# Nanobody variants against the bacterial UPF0102 protein SAMN02745124_01846

The starting design was a nanobody (VHH) that sat across a helix and a neighbouring strand of its target, the bacterial UPF0102 protein SAMN02745124_01846.

Target sequence: MSRQRSETGKQGEQLAADFLVAAGYRIVARNYREKCGEIDIIARDGPTWVFIEVKARRSRRYGAPIEAVTSHKQRQISATALLYLSRHGLLEAPARFDVVGIDLADAVRPQIVHLKDAFSTS

Starting nanobody: EVQLLESGGGEVQPGGSLRLSCAASGFTLSIDYMSWYRQAPGKQREWVSVIRRDGSTAYAESVKGRFTISRDNAKNTLYLQMSSLRAEDTAVYYCARFTSGSPITFYRSWGQGTLVTVKP

Numbering runs sequentially along each chain, without an antibody scheme. All structures were computed, and every statement about binding rests on a prediction rather than a measurement.

At the helix, the binder's framework Y37 hydrogen-bonded to target D18, and framework W47 rested on target V21. Binder Y33, V50 and R52 gathered around target A22, while binder F98 covered the helix face. Further along CDR3, binder I104 and F106 made backbone hydrogen bonds to target I112 and P110, respectively.

1. F106Y was predicted to strengthen binding and became the running best. The phenylalanine had touched target L15 and P110, whereas the tyrosine lay against F19 and I112. The pose shifted, moving the backbone bond of binder residue 106 from target P110 to I112, and that of binder I104 from target I112 to H114. Binder Y107 also gained a hydrogen bond to target Q111. The benefit may have come from this new strand register more than from the hydroxyl itself.

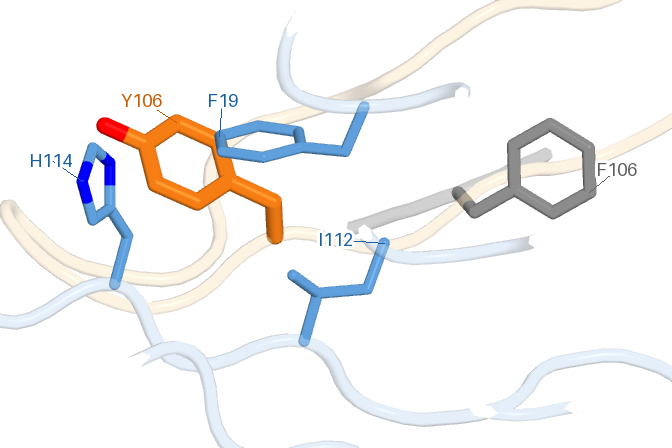
F106Y near target F19, I112 and H114, with the old binder laid onto the new pose, the old side chain gray, the new one orange and target residues blue. Throughout, dashed lines are the polar contacts of just the one model drawn; the discussion ignores those that don't recur across predictions.

2. F98H was expected to hurt badly. In the running best, this CDR3 phenylalanine nestled among target L15, D18, F19, A22 and I112, where helix meets strand. The candidate could not be placed reliably, perhaps because a smaller, polar ring suits that mostly hydrophobic patch poorly.

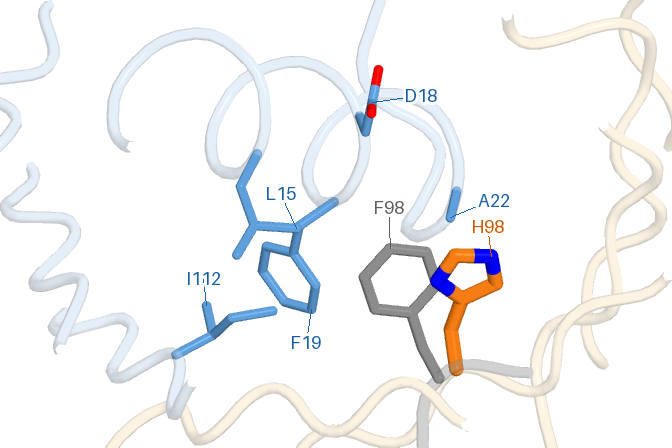
F98H laid onto the earlier pose, among target L15, D18, F19, A22 and I112.

3. With R52Y, predicted affinity decreased sharply. The CDR2 arginine had hydrogen-bonded to the backbone of target V21 and A22, and no dependable pose emerged without it. Carbonyls exposed at a helix end favor a positively charged donor, a role tyrosine probably could not fill.

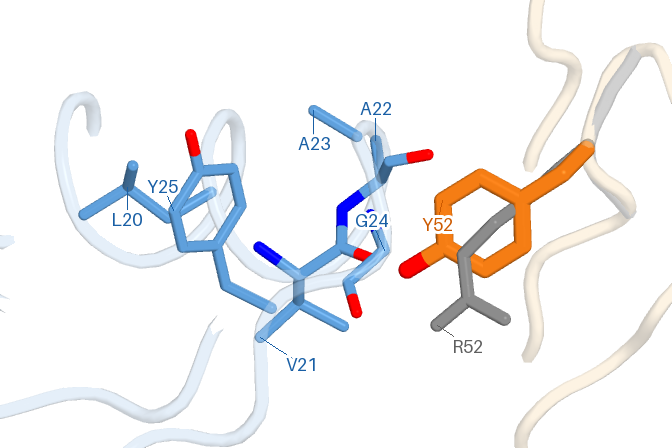
R52Y superimposed on the earlier pose, beside target V21, A22 and G24.

4. The Y107S candidate was expected to be a much weaker binder. The tyrosine had hydrogen-bonded to target Y62 and Q111 and leaned on R109. Serine was probably too short to span these partners, although its own placement was uncertain.

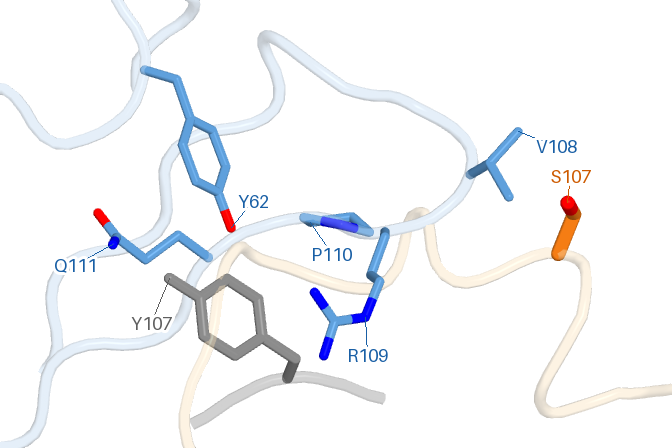
Y107S on the earlier pose, with target Y62, R109 and Q111.

5. Y106W was predicted to weaken binding greatly. The tyrosine had fitted against target F19 and I112 while pairing with the I112 backbone. The tryptophan candidate had no convincing pose, suggesting that the larger ring was hard to accommodate beside the paired strands.

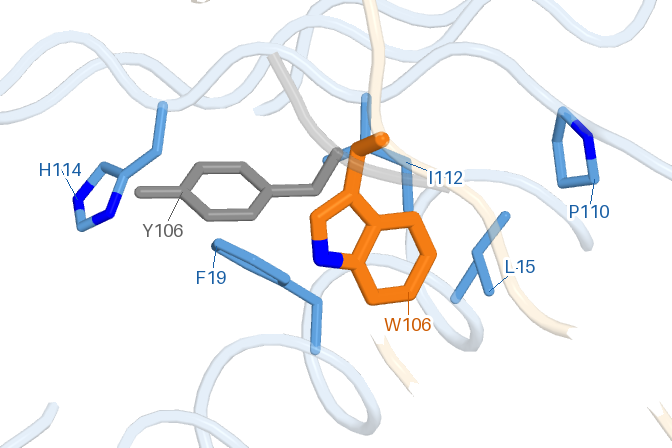
Y106W with target L15, F19 and I112.

6. T105Y brought a large decrease in predicted affinity. The threonine had touched target Q111, and the tyrosine kept that contact and added V113, so the contacts did not explain the loss. One possibility is that the β-branched threonine helped hold CDR3 in its extended shape.

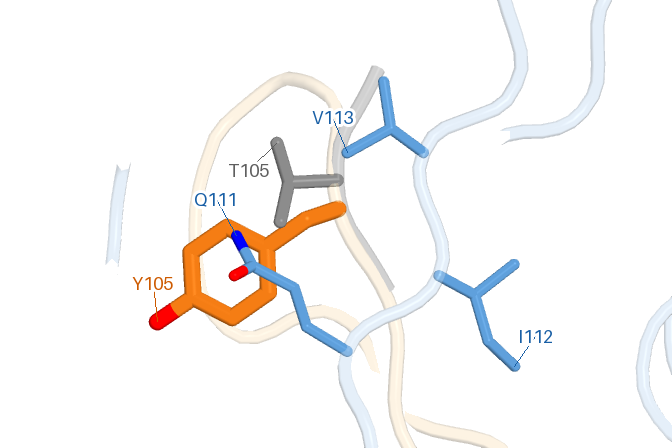
T105Y alongside target Q111, I112 and V113.

7. F98I+Y106R was expected to hurt severely. Both original rings had rested on target F19 and I112, and replacing them left the binding mode unresolved. Loss of aromatic cover over that patch was a plausible cause, but neither swap could be blamed alone.

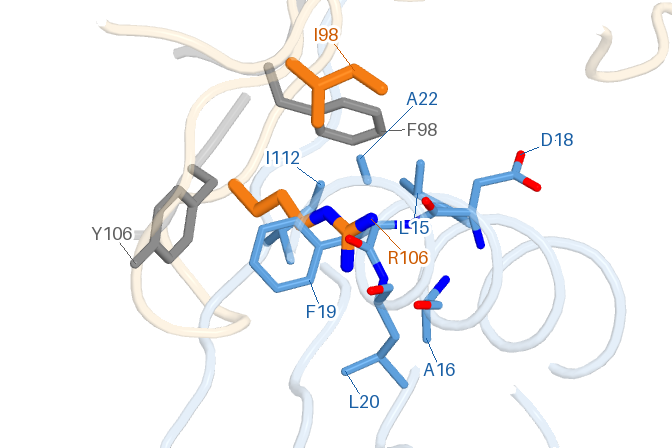
F98I+Y106R laid onto the earlier pose, near target L15, F19, A22 and I112.

8. For R52K+I104T, predicted affinity decreased steeply. Binder R52 had bonded to the end of the target helix, while binder I104 had touched target V113 and L115. No trustworthy pose was obtained. Lysine keeps the charge but lacks arginine's broad, flat array of donors, which may have mattered, though this pair did not separate the swaps.

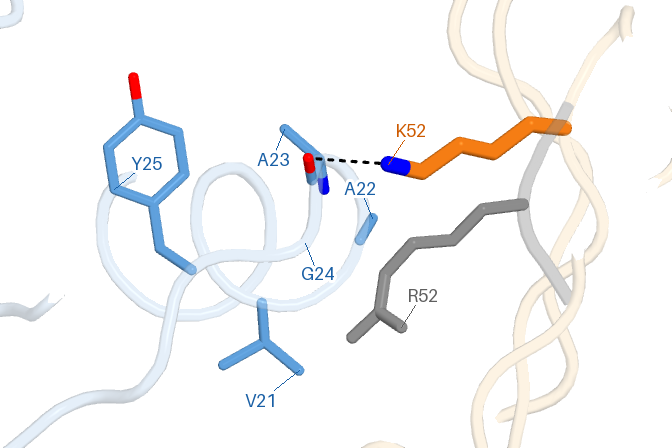
The R52K swap beside target V21, A22 and G24.

9. V50W+I104L was predicted to weaken binding substantially. The small CDR2 valine had sat against target A22, and the isoleucine had paired with the H114 backbone. Tryptophan may have crowded the helix, or leucine may have suited the strand less well. The modelled complex was too uncertain to tell.

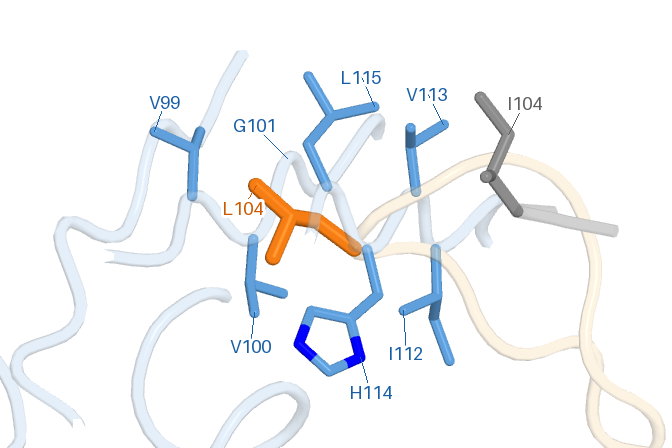
The I104L swap on the earlier pose, with target V113, H114 and L115.

10. Y106W+Y107E was expected to give a far weaker binder. The two tyrosines had engaged target F19, Y62, R109, Q111 and I112, and their replacements could not be positioned with confidence. Glutamate might seem a natural partner for target R109, but it did not rescue a tryptophan that had already fared poorly alone.

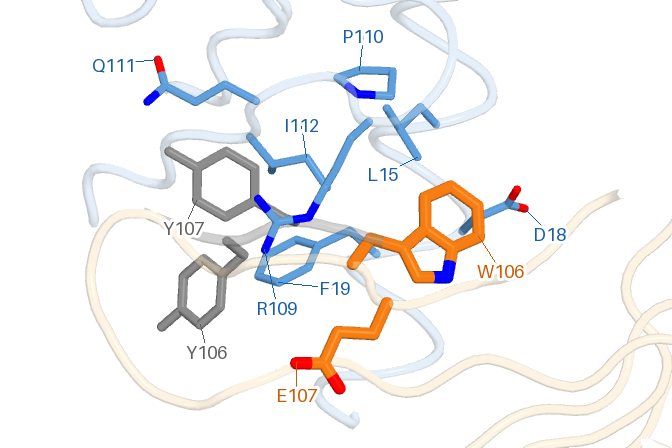
Y106W+Y107E superimposed on the earlier pose, near target F19, R109, Q111 and I112.

11. Y106D decreased predicted affinity by a wide margin. The tyrosine's fit against target F19 and I112 gave way to an undetermined pose. A short, charged side chain would presumably cover these nonpolar residues poorly and be costly to bury.

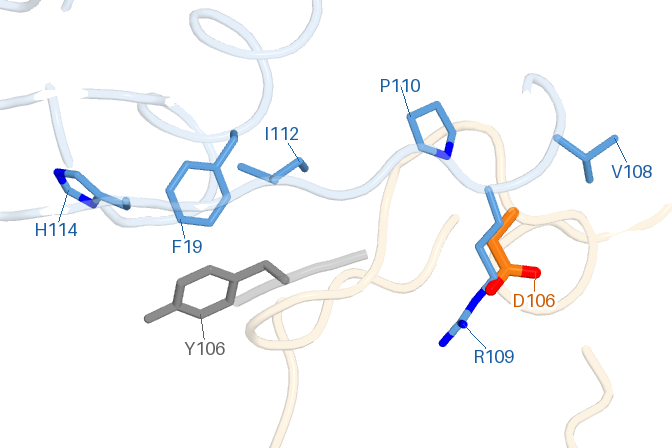
Y106D on the earlier pose, with target F19, P110 and I112.

12. G101E+I104T was expected to help, and both swaps joined the running best. The glycine had made no lasting contact, whereas the glutamate formed a salt bridge with target R109. The threonine gave up target V113 but retained L115 and the backbone bond to H114. The charge pair may have contributed, though neither swap was tested alone. Threonine's acceptability here also pointed to R52K as the likelier problem in candidate 8.

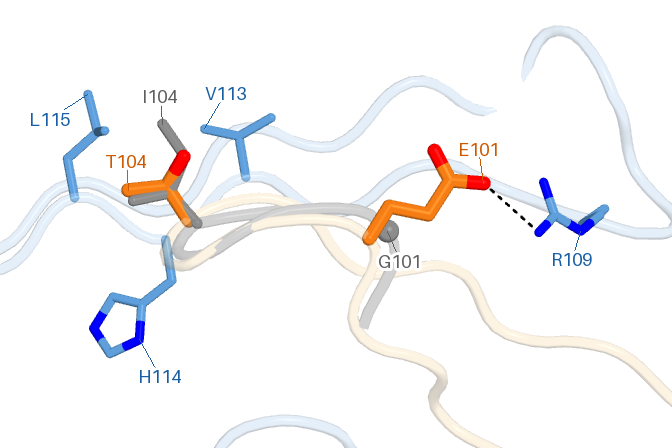
G101E+I104T with target R109, V113, H114 and L115.

13. T105Q was predicted to weaken binding. Glutamine touched target Q111 as threonine had, and binder Y107 picked up target P110, so no lost contact accounted for the result. As with T105Y, a preference for a compact, β-branched residue would fit.

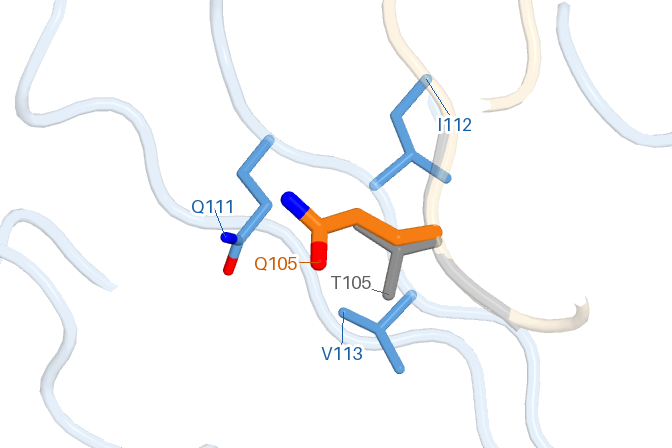
T105Q next to target Q111, I112 and V113.

14. With S109A, predicted affinity decreased. The binder's serine had only grazed target V108, and alanine had no consistent partner, while binder Y107 again reached target P110. These small changes offered little explanation, although the hydroxyl might have supported the shape of CDR3.

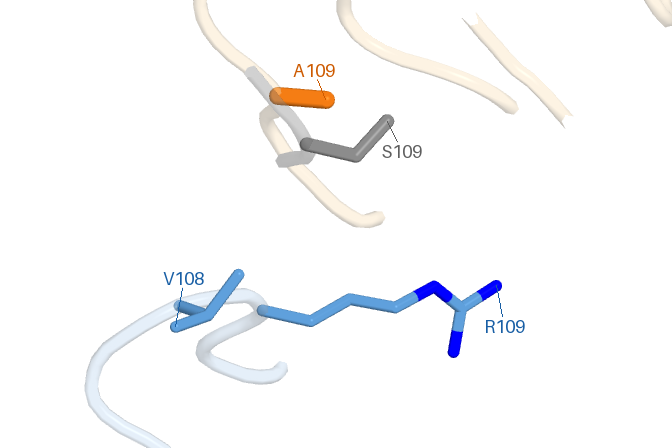
The binder's S109A swap near target V108 and R109.

15. Y33P increased predicted affinity greatly and was carried into the running best. The CDR1 tyrosine had touched target A22 and A23, while proline touched only A22. Since the contact shrank, the gain may have reflected a stiffer backbone or less crowding at the helix end.

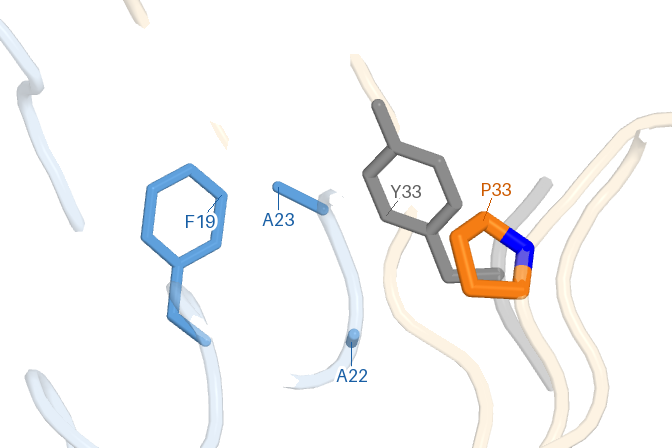
Y33P beside target F19, A22 and A23.

16. The T104L+Y107W candidate was expected to be a weaker binder. Leucine kept the backbone bond to target H114 but lost L115. Tryptophan spread onto target Y62 and P110 but lacked the tyrosine's hydrogen bond to Q111. The salt bridge from binder E101 to target R109, which had lapsed in the running best, returned. The losses apparently outweighed the additions, with each swap's share unknown.

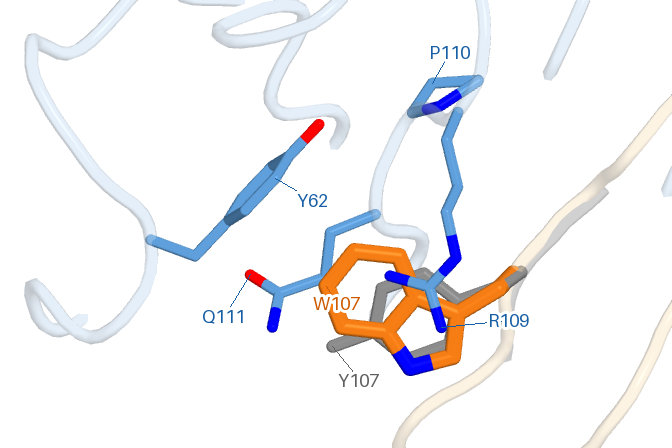
The Y107W swap among target Y62, R109, P110 and Q111.

17. P33R was expected to hurt considerably. Proline had rested on target A22, but arginine formed a salt bridge with target E67 in a different pose. A long, charged side chain probably fitted the original site poorly, and the new charge pair did not appear to compensate.

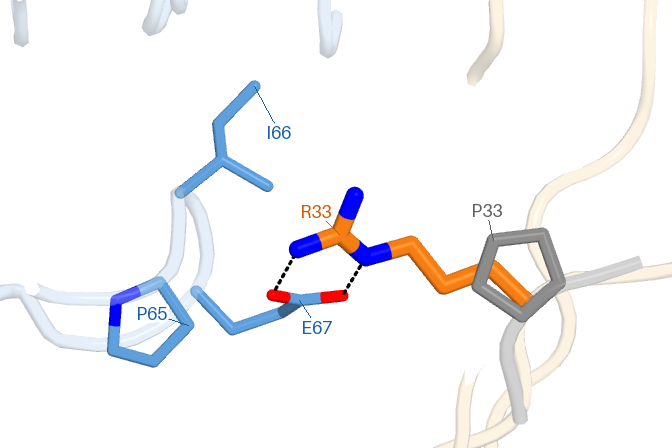
P33R near target P65, I66 and E67, with the old binder laid onto the new pose.

18. F98V+T104Y was predicted to weaken binding markedly. Of the phenylalanine's broad footprint, valine retained only target F19, while the tyrosine preserved threonine's contacts with target H114 and L115. That made F98V the likelier cause, although it was not tested alone.

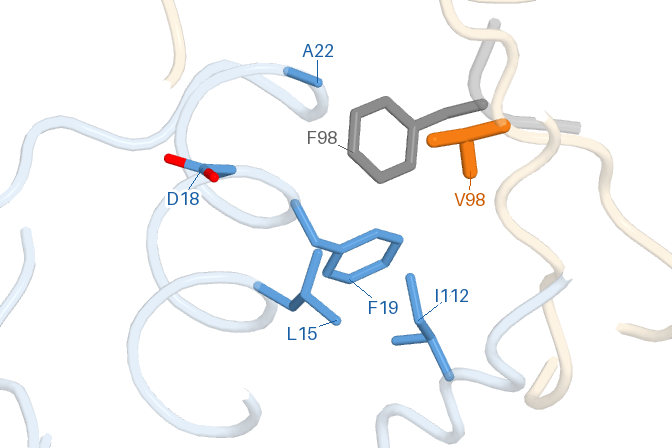
The F98V swap with target L15, D18, F19, A22 and I112.

The best design overall was candidate 15, carrying Y33P+G101E+I104T+F106Y. It had a confidently modelled interface and was expected to be a much stronger binder than the start.

Final nanobody: EVQLLESGGGEVQPGGSLRLSCAASGFTLSIDPMSWYRQAPGKQREWVSVIRRDGSTAYAESVKGRFTISRDNAKNTLYLQMSSLRAEDTAVYYCARFTSESPTTYYRSWGQGTLVTVKP

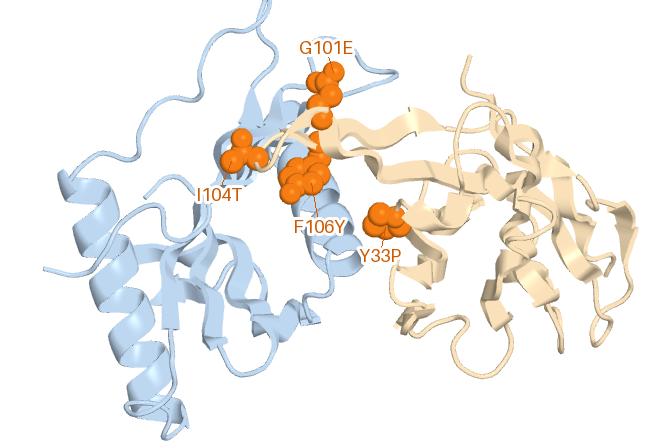
The whole final complex, with the target pale blue, the binder pale orange and side chains that differ from the start as orange spheres.

Against this target, the predictions favored a binder that covered the helix while pairing CDR3 with the adjacent strand. They preferred phenylalanine at binder position 98 and tyrosine at 106 over target F19 and I112, arginine at 52 for the helix-end backbone, and compact proline at 33 beside target A22. In the final model, binder W47 and V50 supplied further nonpolar contact with the helix, while binder Y37 and R108 met target D18 with a hydrogen bond and a salt bridge.

Along the strand, the favored binder had backbone bonds from positions 104 and 106 to target H114 and I112, β-branched residues at 104 and 105, and a tyrosine at 107 bonded to target Q111. It also kept its own S109 and E101, though the glutamate's salt bridge was absent from the final model. The predictions argued against smaller or polar residues at binder position 98, charge or extra bulk at 106, arginine at 33, and replacing R52, T105 or Y107. Extra contacts alone were a poor guide to predicted affinity.